# Fitting a minibinder to an acyl-CoA thioesterase

Our target was an acyl-CoA thioesterase, an enzyme that hydrolyses the thioester bond of acyl-CoA. The site was an exposed strand edge, flanked by loops and helices.

The target sequence: MSEDAKPVSASRLVLAQEMTPQDANPAGNVHGGNIMKLADSAAGVVSIRHSGRNCVTAAVDHFEFHAPVYVGNLVTLYASLNYVGRTSMEVGVRVEAEDPRTGKKTHTNSSYILMVALDDDGRPVEVPRLILETEEDRRRNEKARQRAIARRERKVRGTPDANPGTR

The starting 70-residue minibinder: MIEWEEGGYVARMERDDDGNIYVRIYKKDDDYPLMSFVFNKKLIDDFKPYGSSIFDYPFDLIEEAFERLR

Here is the predicted structure of the unmutated complex.
Amino acid sequence: MSEDAKPVSASRLVLAQEMTPQDANPAGNVHGGNIMKLADSAAGVVSIRHSGRNCVTAAVDHFEFHAPVYVGNLVTLYASLNYVGRTSMEVGVRVEAEDPRTGKKTHTNSSYILMVALDDDGRPVEVPRLILETEEDRRRNEKARQRAIARRERKVRGTPDANPGTR
Amino acid sequence: MIEWEEGGYVARMERDDDGNIYVRIYKKDDDYPLMSFVFNKKLIDDFKPYGSSIFDYPFDLIEEAFERLR
């Protein structure tokens, strides 16, 4: 909005929700799509907090499922910005499942979700810079920067092997 | 490997030698995925059985991903 830069901590989100039978198959395994929906929502909030704009998901990278989530688990999502470009933001989301009967916690999912801020006309708009406050912020930022470079390099290459007959 | 298309996008699902399942979603004719998902073998092994299959995660997730790309 009116700020040139904002710290990682200003947009960070913790979101928690208990899983119910509506979230799962009859055996009690929570659908992966429901976990993705929660992660996407968390990334949306983080990116809206940072940009002050409506934001859309442009890509989902390394959405890795390590363990199942079961009905009755408390699912907690930890979302924070890793990196911002000009109009884009990468949000890292970590998901834990806790069985509240036992207190057992399991890291079930992590992901990198690329968000783009939009103006009122639906066009990409500049976002504030990201202030890196901690060593952890700097490490996550550097890794995300490398991911962003890799994405741009693949898009720039175009077709790997085109017919060279046309000059 | 299993492949299918919807709305200008292509989903590809593959299993590696260690038993992990990879799903990648591409814009048609692109070789760089817009979305990539990994289902670890540990998740697959710990999934509570239901019916004759399955595997709600890969297909349910792919459907949700296509909804978000519309």
């Amino acid at each position: 909005m009116s700020e040139d830069a904002k710290p990682v901590s200003a947009s960070r989100l913790v979101l928690a929700q208990e899983m119910t039978p509506q979230d799962a198959n009859p055996a009690g395994n929570v659908h992966g799509g429901n976990i993705m929906k929660l992660a996407d929502s968390a990334a949306g909030v983080v990116s809206i907090r940072h940009s002050g704009r409506n934001c859309v998901t442009a890509a989902v990278d390394h959405f890795e499922f390590h363990a199942p989530v079961y009905v009755g688990n408390l699912v907690t999502l930890y979302a924070s910005l890793n990196y911002v470009g000009r109009t884009s933001m990468e949000v890292g989301v970590r998901v834990e499942a806790e069985d509240p009967r036992t207190g057992k916690k399991t890291h079930t999912n992590s992901s990198y979700i690329l968000m783009v801020a939009l103006d009122d006309d639906g066009r990409p708009v500049e976002v504030p810079r990201l202030i890196l406050e901690t060593e952890e912020d700097r490490r996550r930022n550097e890794k995300a920067r490398q991911r962003a470079i890799a994405r741009r390099e693949r898009k720039v290459r175009g077709t790997p092997d085109a017919n060279p007959g046309t000059r | 490997m299993i492949e299918w298309e919807e709305g200008g996008y292509v989903a590809r699902m593959e299993r590696d030698d260690d038993g992990n399942i990879y799903v990648r979603i591409y814009k048609k004719d692109d070789d760089y995925p817009l979305m990539s998902f990994v289902f670890n073998k540990k998740l697959i092994d710990d999934f509570k059985p239901y019916g004759s299959s399955i595997f709600d995660y890969p297909f349910d997730l792919i459907e949700e991903a296509f909804e978000r790309l519309r």

Nothing was tested at the bench, so every structure and binding effect here is a model's prediction.

At the outset, the binder's fourth strand paired with the target's backbone from Val60 to Phe65, with its two helices alongside. Each mutant carried binder substitutions made on the current lead, the best design up to that point, and was compared with it.

## Asparagine 40 to lysine, tyrosine 57 to methionine, alanine 65 to tyrosine

Predicted binding was unchanged, so we stayed with the starting design. In the binder, loop residue 40 lost its hydrogen bond to target His66, while on the second helix Met57 left target His31 and Tyr65 found no steady partner. A new salt bridge from binder Glu64 to target Lys37 may have compensated.

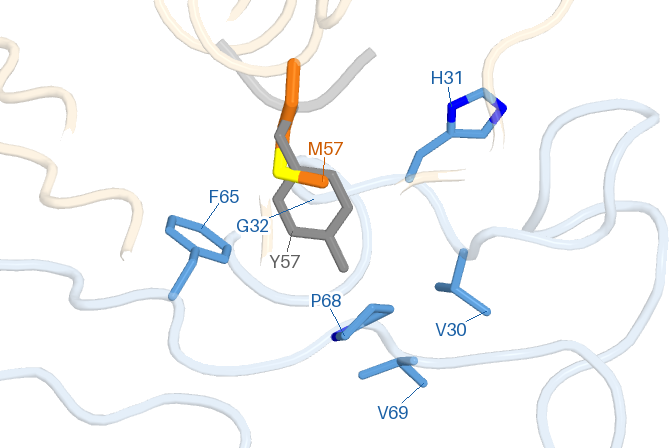
Tyrosine 57 to methionine near target His31, Gly32 and Phe65, with the old side chain gray, the new one orange and the target blue. Dashes in these pictures mark polar contacts in a single prediction; only those that persist from model to model count as bonds in the text.

## Leucine 43 to tyrosine

Computed binding went up, making this the current lead. On the binder's first helix, tyrosine kept leucine's contacts with target Phe65, Ala67 and Pro68, though not His66. Its broad ring plausibly covered this nonpolar patch better.

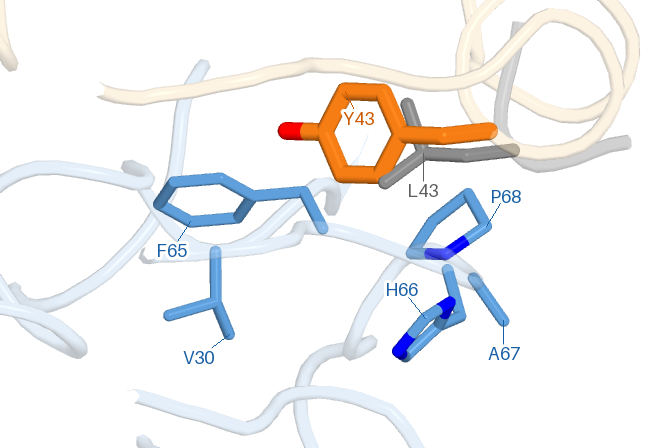
Leucine 43 to tyrosine beside target Phe65, Ala67 and Pro68.

## Serine 36 to threonine, phenylalanine 47 to methionine

This mutant was predicted to bind better, and both substitutions were carried forward. Binder Thr36, a natural strand former, traded a hydrogen bond to target His62 for packing against it. In a binder loop, flexible Met47 kept target Asn29 and also reached Pro68. Either could have helped.

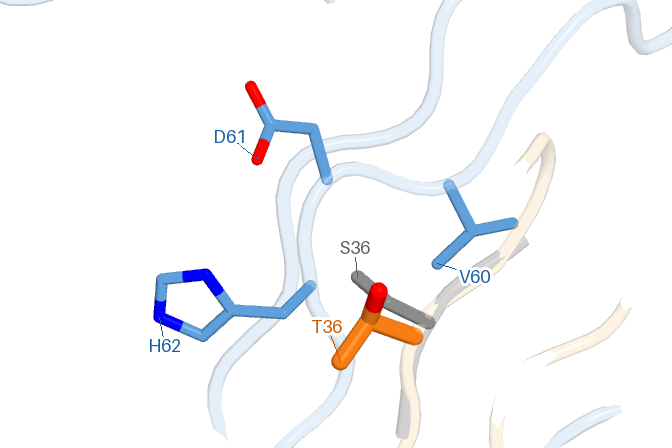
Serine 36 to threonine opposite target Val60, Asp61 and His62.

## Arginine 15 to methionine, aspartate 46 to asparagine, tyrosine 50 to glutamine

Predicted binding was reduced, and we dropped all three. Binder position 15 stayed clear of the target, and 46 kept its contacts. Tyr50, however, had lain across the target's Asn25, Pro26 and Ala27, which glutamine only grazed. Losing that ring was the likeliest cost.

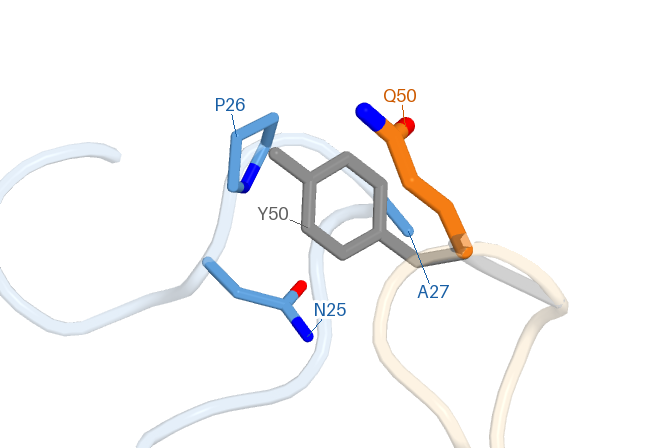
Tyrosine 50 to glutamine by target Asn25, Pro26 and Ala27.

## Tyrosine 32 to aspartate, asparagine 40 to threonine

Computed binding held level, and the lead stood. Binder loop residue 32 exchanged packing on target Arg151, Arg154 and Lys155 for a salt bridge to Arg154. Binder Thr40 gave up target His66 but added a hydrogen bond to the Phe65 backbone.

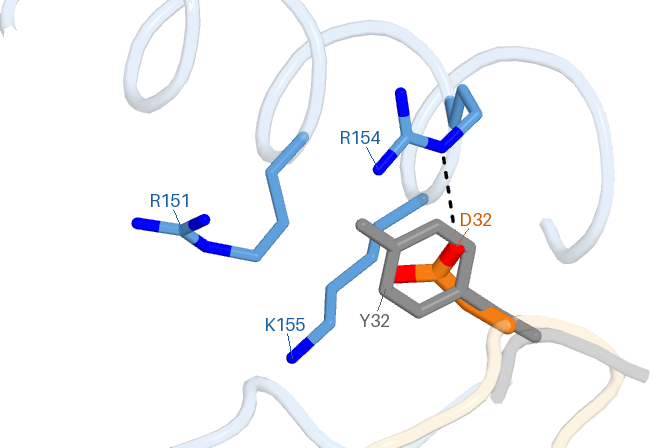
Tyrosine 32 to aspartate facing target Arg151, Arg154 and Lys155.

## Tyrosine 32 to glutamate, asparagine 40 to threonine

Again predicted binding was unchanged, and neither was kept. The longer acid bridged to target Arg154 while still packing against it and Lys155, and binder Thr40 behaved as before. Charge pairing apparently offered no net advantage on this basic helix.

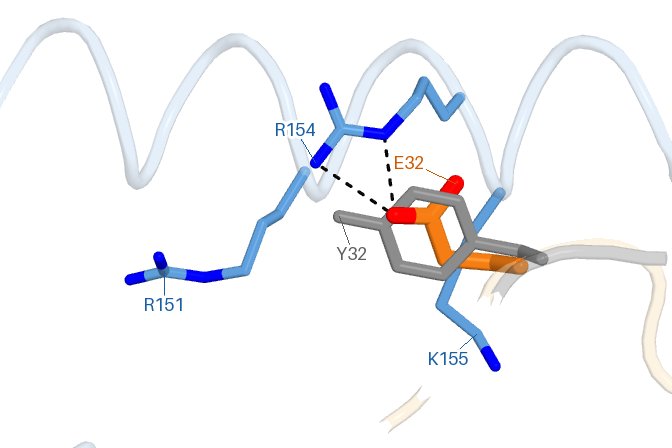
Tyrosine 32 to glutamate facing target Arg151, Arg154 and Lys155.

## Glutamate 6 to aspartate, leucine 61 to valine

Computed binding went up, giving us a new lead. Position 6, on the binder's first strand, made no steady contact either way. On its second helix, Val61 kept target Phe65 and swapped Gly33 and Met36 for Gly32, perhaps a snugger fit for a smaller side chain. Binder Arg24 and Pro33 also picked up target Asp161, so the cause was uncertain.

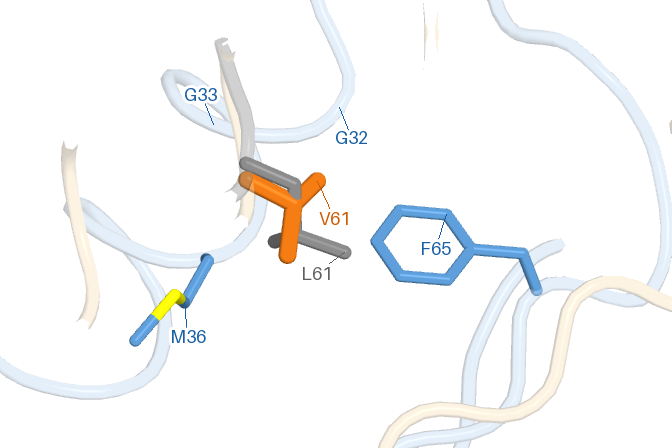
Leucine 61 to valine among target Gly32, Gly33, Met36 and Phe65.

## Tyrosine 32 to valine, lysine 48 to arginine

Predicted binding stayed about the same, as did the lead. Binder Val32 retained target Arg154 but lost Lys155. Binder loop residue Arg48 kept lysine's contacts and added a hydrogen bond to the backbone of target Ala27. The contacts with target Asp161 vanished.

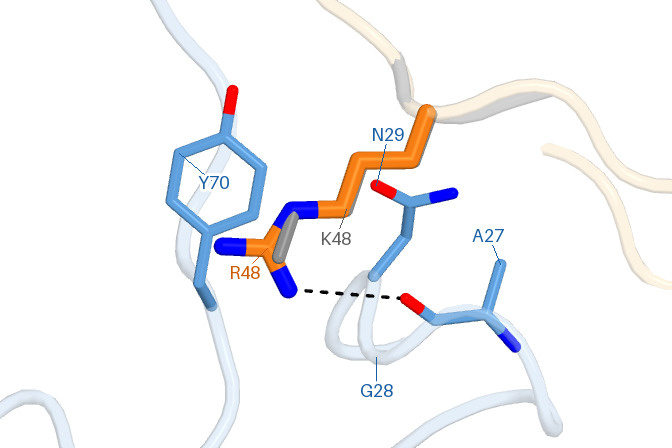
Lysine 48 to arginine near target Ala27, Asn29 and Tyr70.

## Tyrosine 22 to isoleucine, leucine 34 to methionine

Computed binding did not shift, so neither was adopted. Binder Tyr22, on the third strand, had only brushed target Asn163, and isoleucine made no steady contact. Position 34 held target Val60 through its backbone, which methionine did equally well.

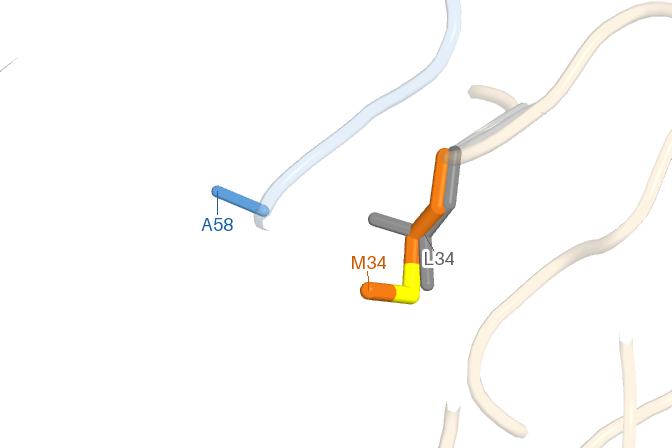
Leucine 34 to methionine near target Ala58.

## Lysine 48 to arginine

Alone, this substitution left predicted binding unchanged and was set aside. The extra hydrogen bond to target Ala27 returned, and the Asp161 contacts disappeared again. Either long, basic side chain seemed to suit the target's Asn29 and Tyr70.

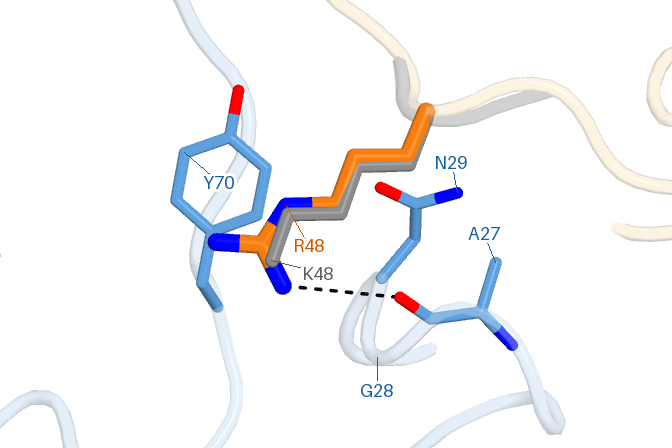
Lysine 48 to arginine beside target Ala27, Gly28, Asn29 and Tyr70.

## Lysine 42 to leucine, aspartate 46 to valine

This mutant was predicted to bind far worse and was discarded. It could not be placed reliably, so we had no new contacts to read. On the binder's first helix, Lys42 had merely skimmed the target, whereas Asp46 had rested on target Pro68 and bonded through its backbone to Tyr70. Making both hydrophobic may have disturbed that helix.

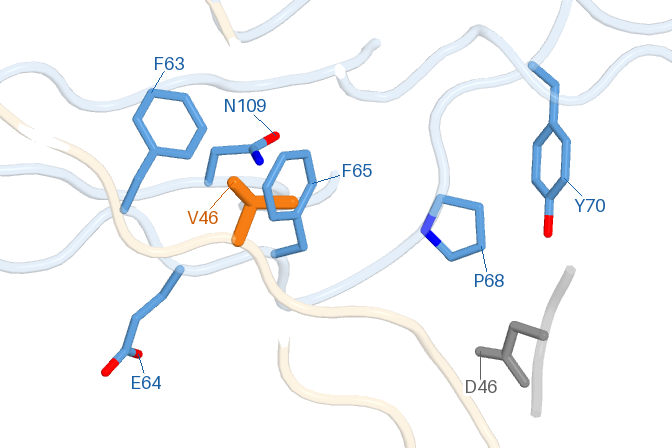
Aspartate 46 to valine, overlaid on the earlier design's pose, near target Phe65, Pro68 and Tyr70.

## Aspartate 60 to alanine

Computed binding went down, and aspartate stayed. From the binder's second helix, it had hydrogen-bonded to target His31 and the Gly32 backbone. Alanine has no polar side chain to do this, which probably explained the loss.

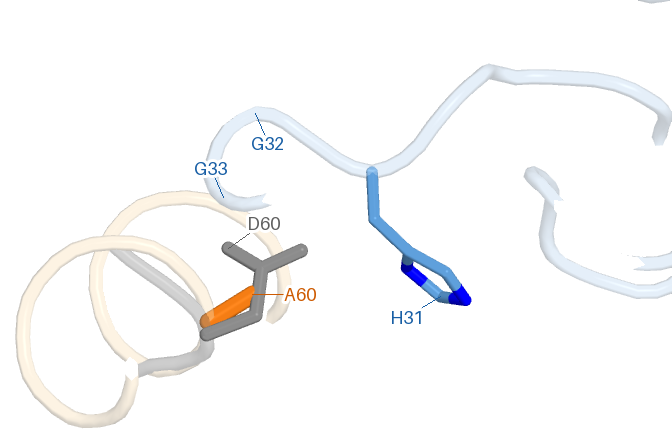
Aspartate 60 to alanine by target His31, Gly32 and Gly33.

## Methionine 35 to isoleucine, tyrosine 43 to methionine, methionine 47 to threonine

Predicted binding was sharply reduced, and none was retained. Binder Ile35 still touched target Val60, and Met43 covered tyrosine's patch plus His66, but the shorter Thr47 lost target Pro68. Thinner packing around that proline may have contributed, though the contacts hardly explained so large a fall.

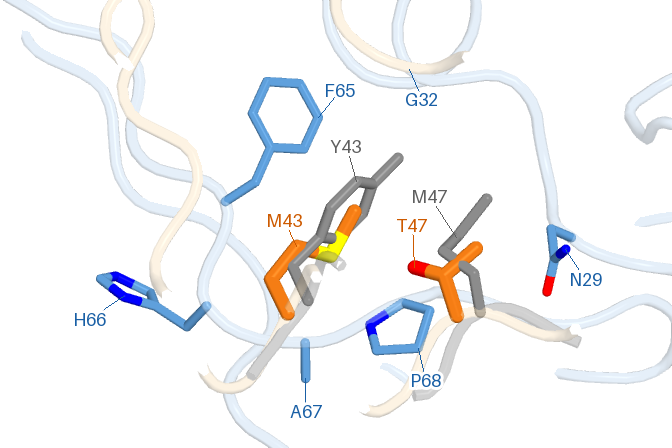
Tyrosine 43 to methionine and methionine 47 to threonine around target Asn29, Phe65 and Pro68.

## Asparagine 40 to threonine, tyrosine 57 to glutamine, arginine 68 to lysine

This mutant was predicted to bind better and became the current lead. Binder Tyr57 had by now lost steady contact, whereas glutamine packed on target His31 and hydrogen-bonded to the Gly32 backbone. On the same helix, Lys68 preserved the salt bridge to target Asp40 and traded Lys37 for Thr57. Binder Thr40 again bonded to the target's Phe65 backbone. The credit could not be divided.

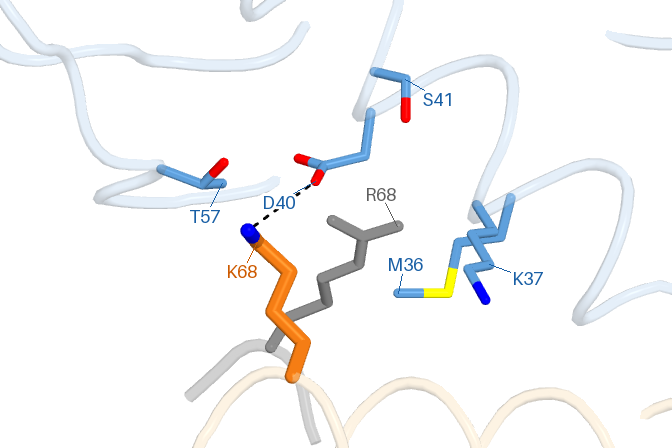
Arginine 68 to lysine near target Lys37, Asp40 and Thr57.

## Tyrosine 32 to aspartate, aspartate 60 to serine

Computed binding was steady, so the lead remained. Binder Asp32 replaced the ring's contacts with a salt bridge to target Lys155. Binder Ser60 kept aspartate's hydrogen bonds to the target's Gly32 and Gly33 backbone, suggesting that hydrogen bonding mattered there more than charge.

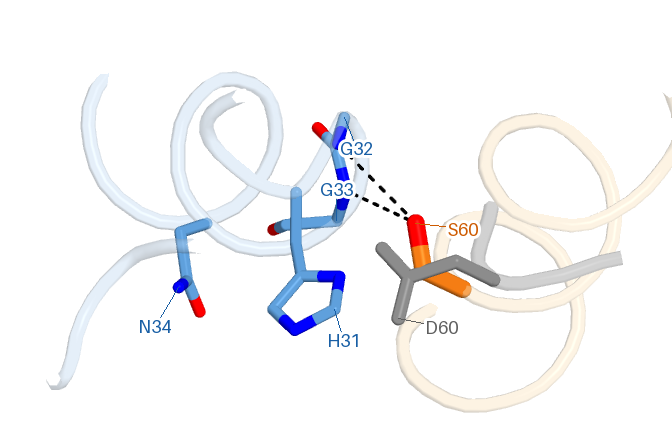
Aspartate 60 to serine by target His31, Gly32 and Gly33.

## Aspartate 31 to glutamine, phenylalanine 39 to leucine, lysine 68 to asparagine

Predicted binding was reduced, and all three were rejected. Binder loop residue Gln31 reached target Pro160, and on the fourth strand Leu39 still met target Phe65, though without a ring. Short, neutral Asn68 lost the salt bridge to target Asp40, the most obvious suspect.

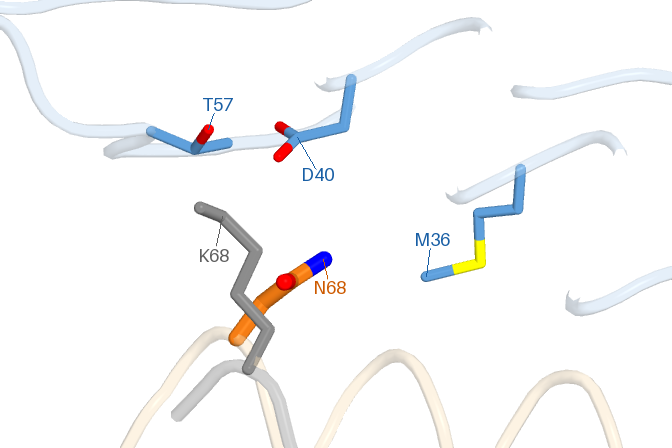
Lysine 68 to asparagine near target Met36, Asp40 and Thr57.

## The resulting design and what the target wants

The best design overall carried Asp6, Thr36, Thr40, Tyr43, Met47, Gln57, Val61 and Lys68. It was predicted to bind far better than the start, with a confidently modelled interface.

Its sequence: MIEWEDGGYVARMERDDDGNIYVRIYKKDDDYPLMTFVFTKKYIDDMKPYGSSIFDQPFDVIEEAFEKLR

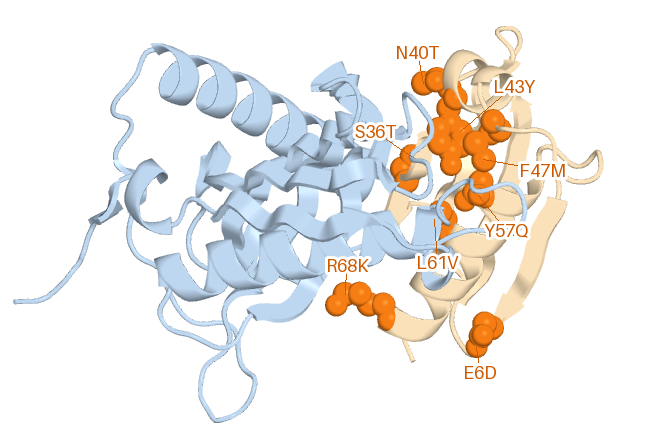
The final complex, with the target pale blue, the binder pale orange and the substituted side chains as orange spheres.

The predictions favored backbone pairing of binder residues 34 to 40 with the target's Val60 to Phe65. Around target Phe65 and Pro68 they favored nonpolar packing, most clearly from binder Tyr43, alongside Phe39, Met47 and Val61. They also leaned toward a ring at binder 50 over target Pro26, hydrogen-bonding side chains at 57 and 60 near target Gly32, and a positive charge at 68 facing target Asp40. Binder position 32 tolerated varied chemistry, and 48 took either lysine or arginine.

They argued against alanine at binder 60 and, less directly because substitutions came together, against removing the ring at 50 or the charge at 68, making 42 and 46 both hydrophobic, or trimming 43 and 47.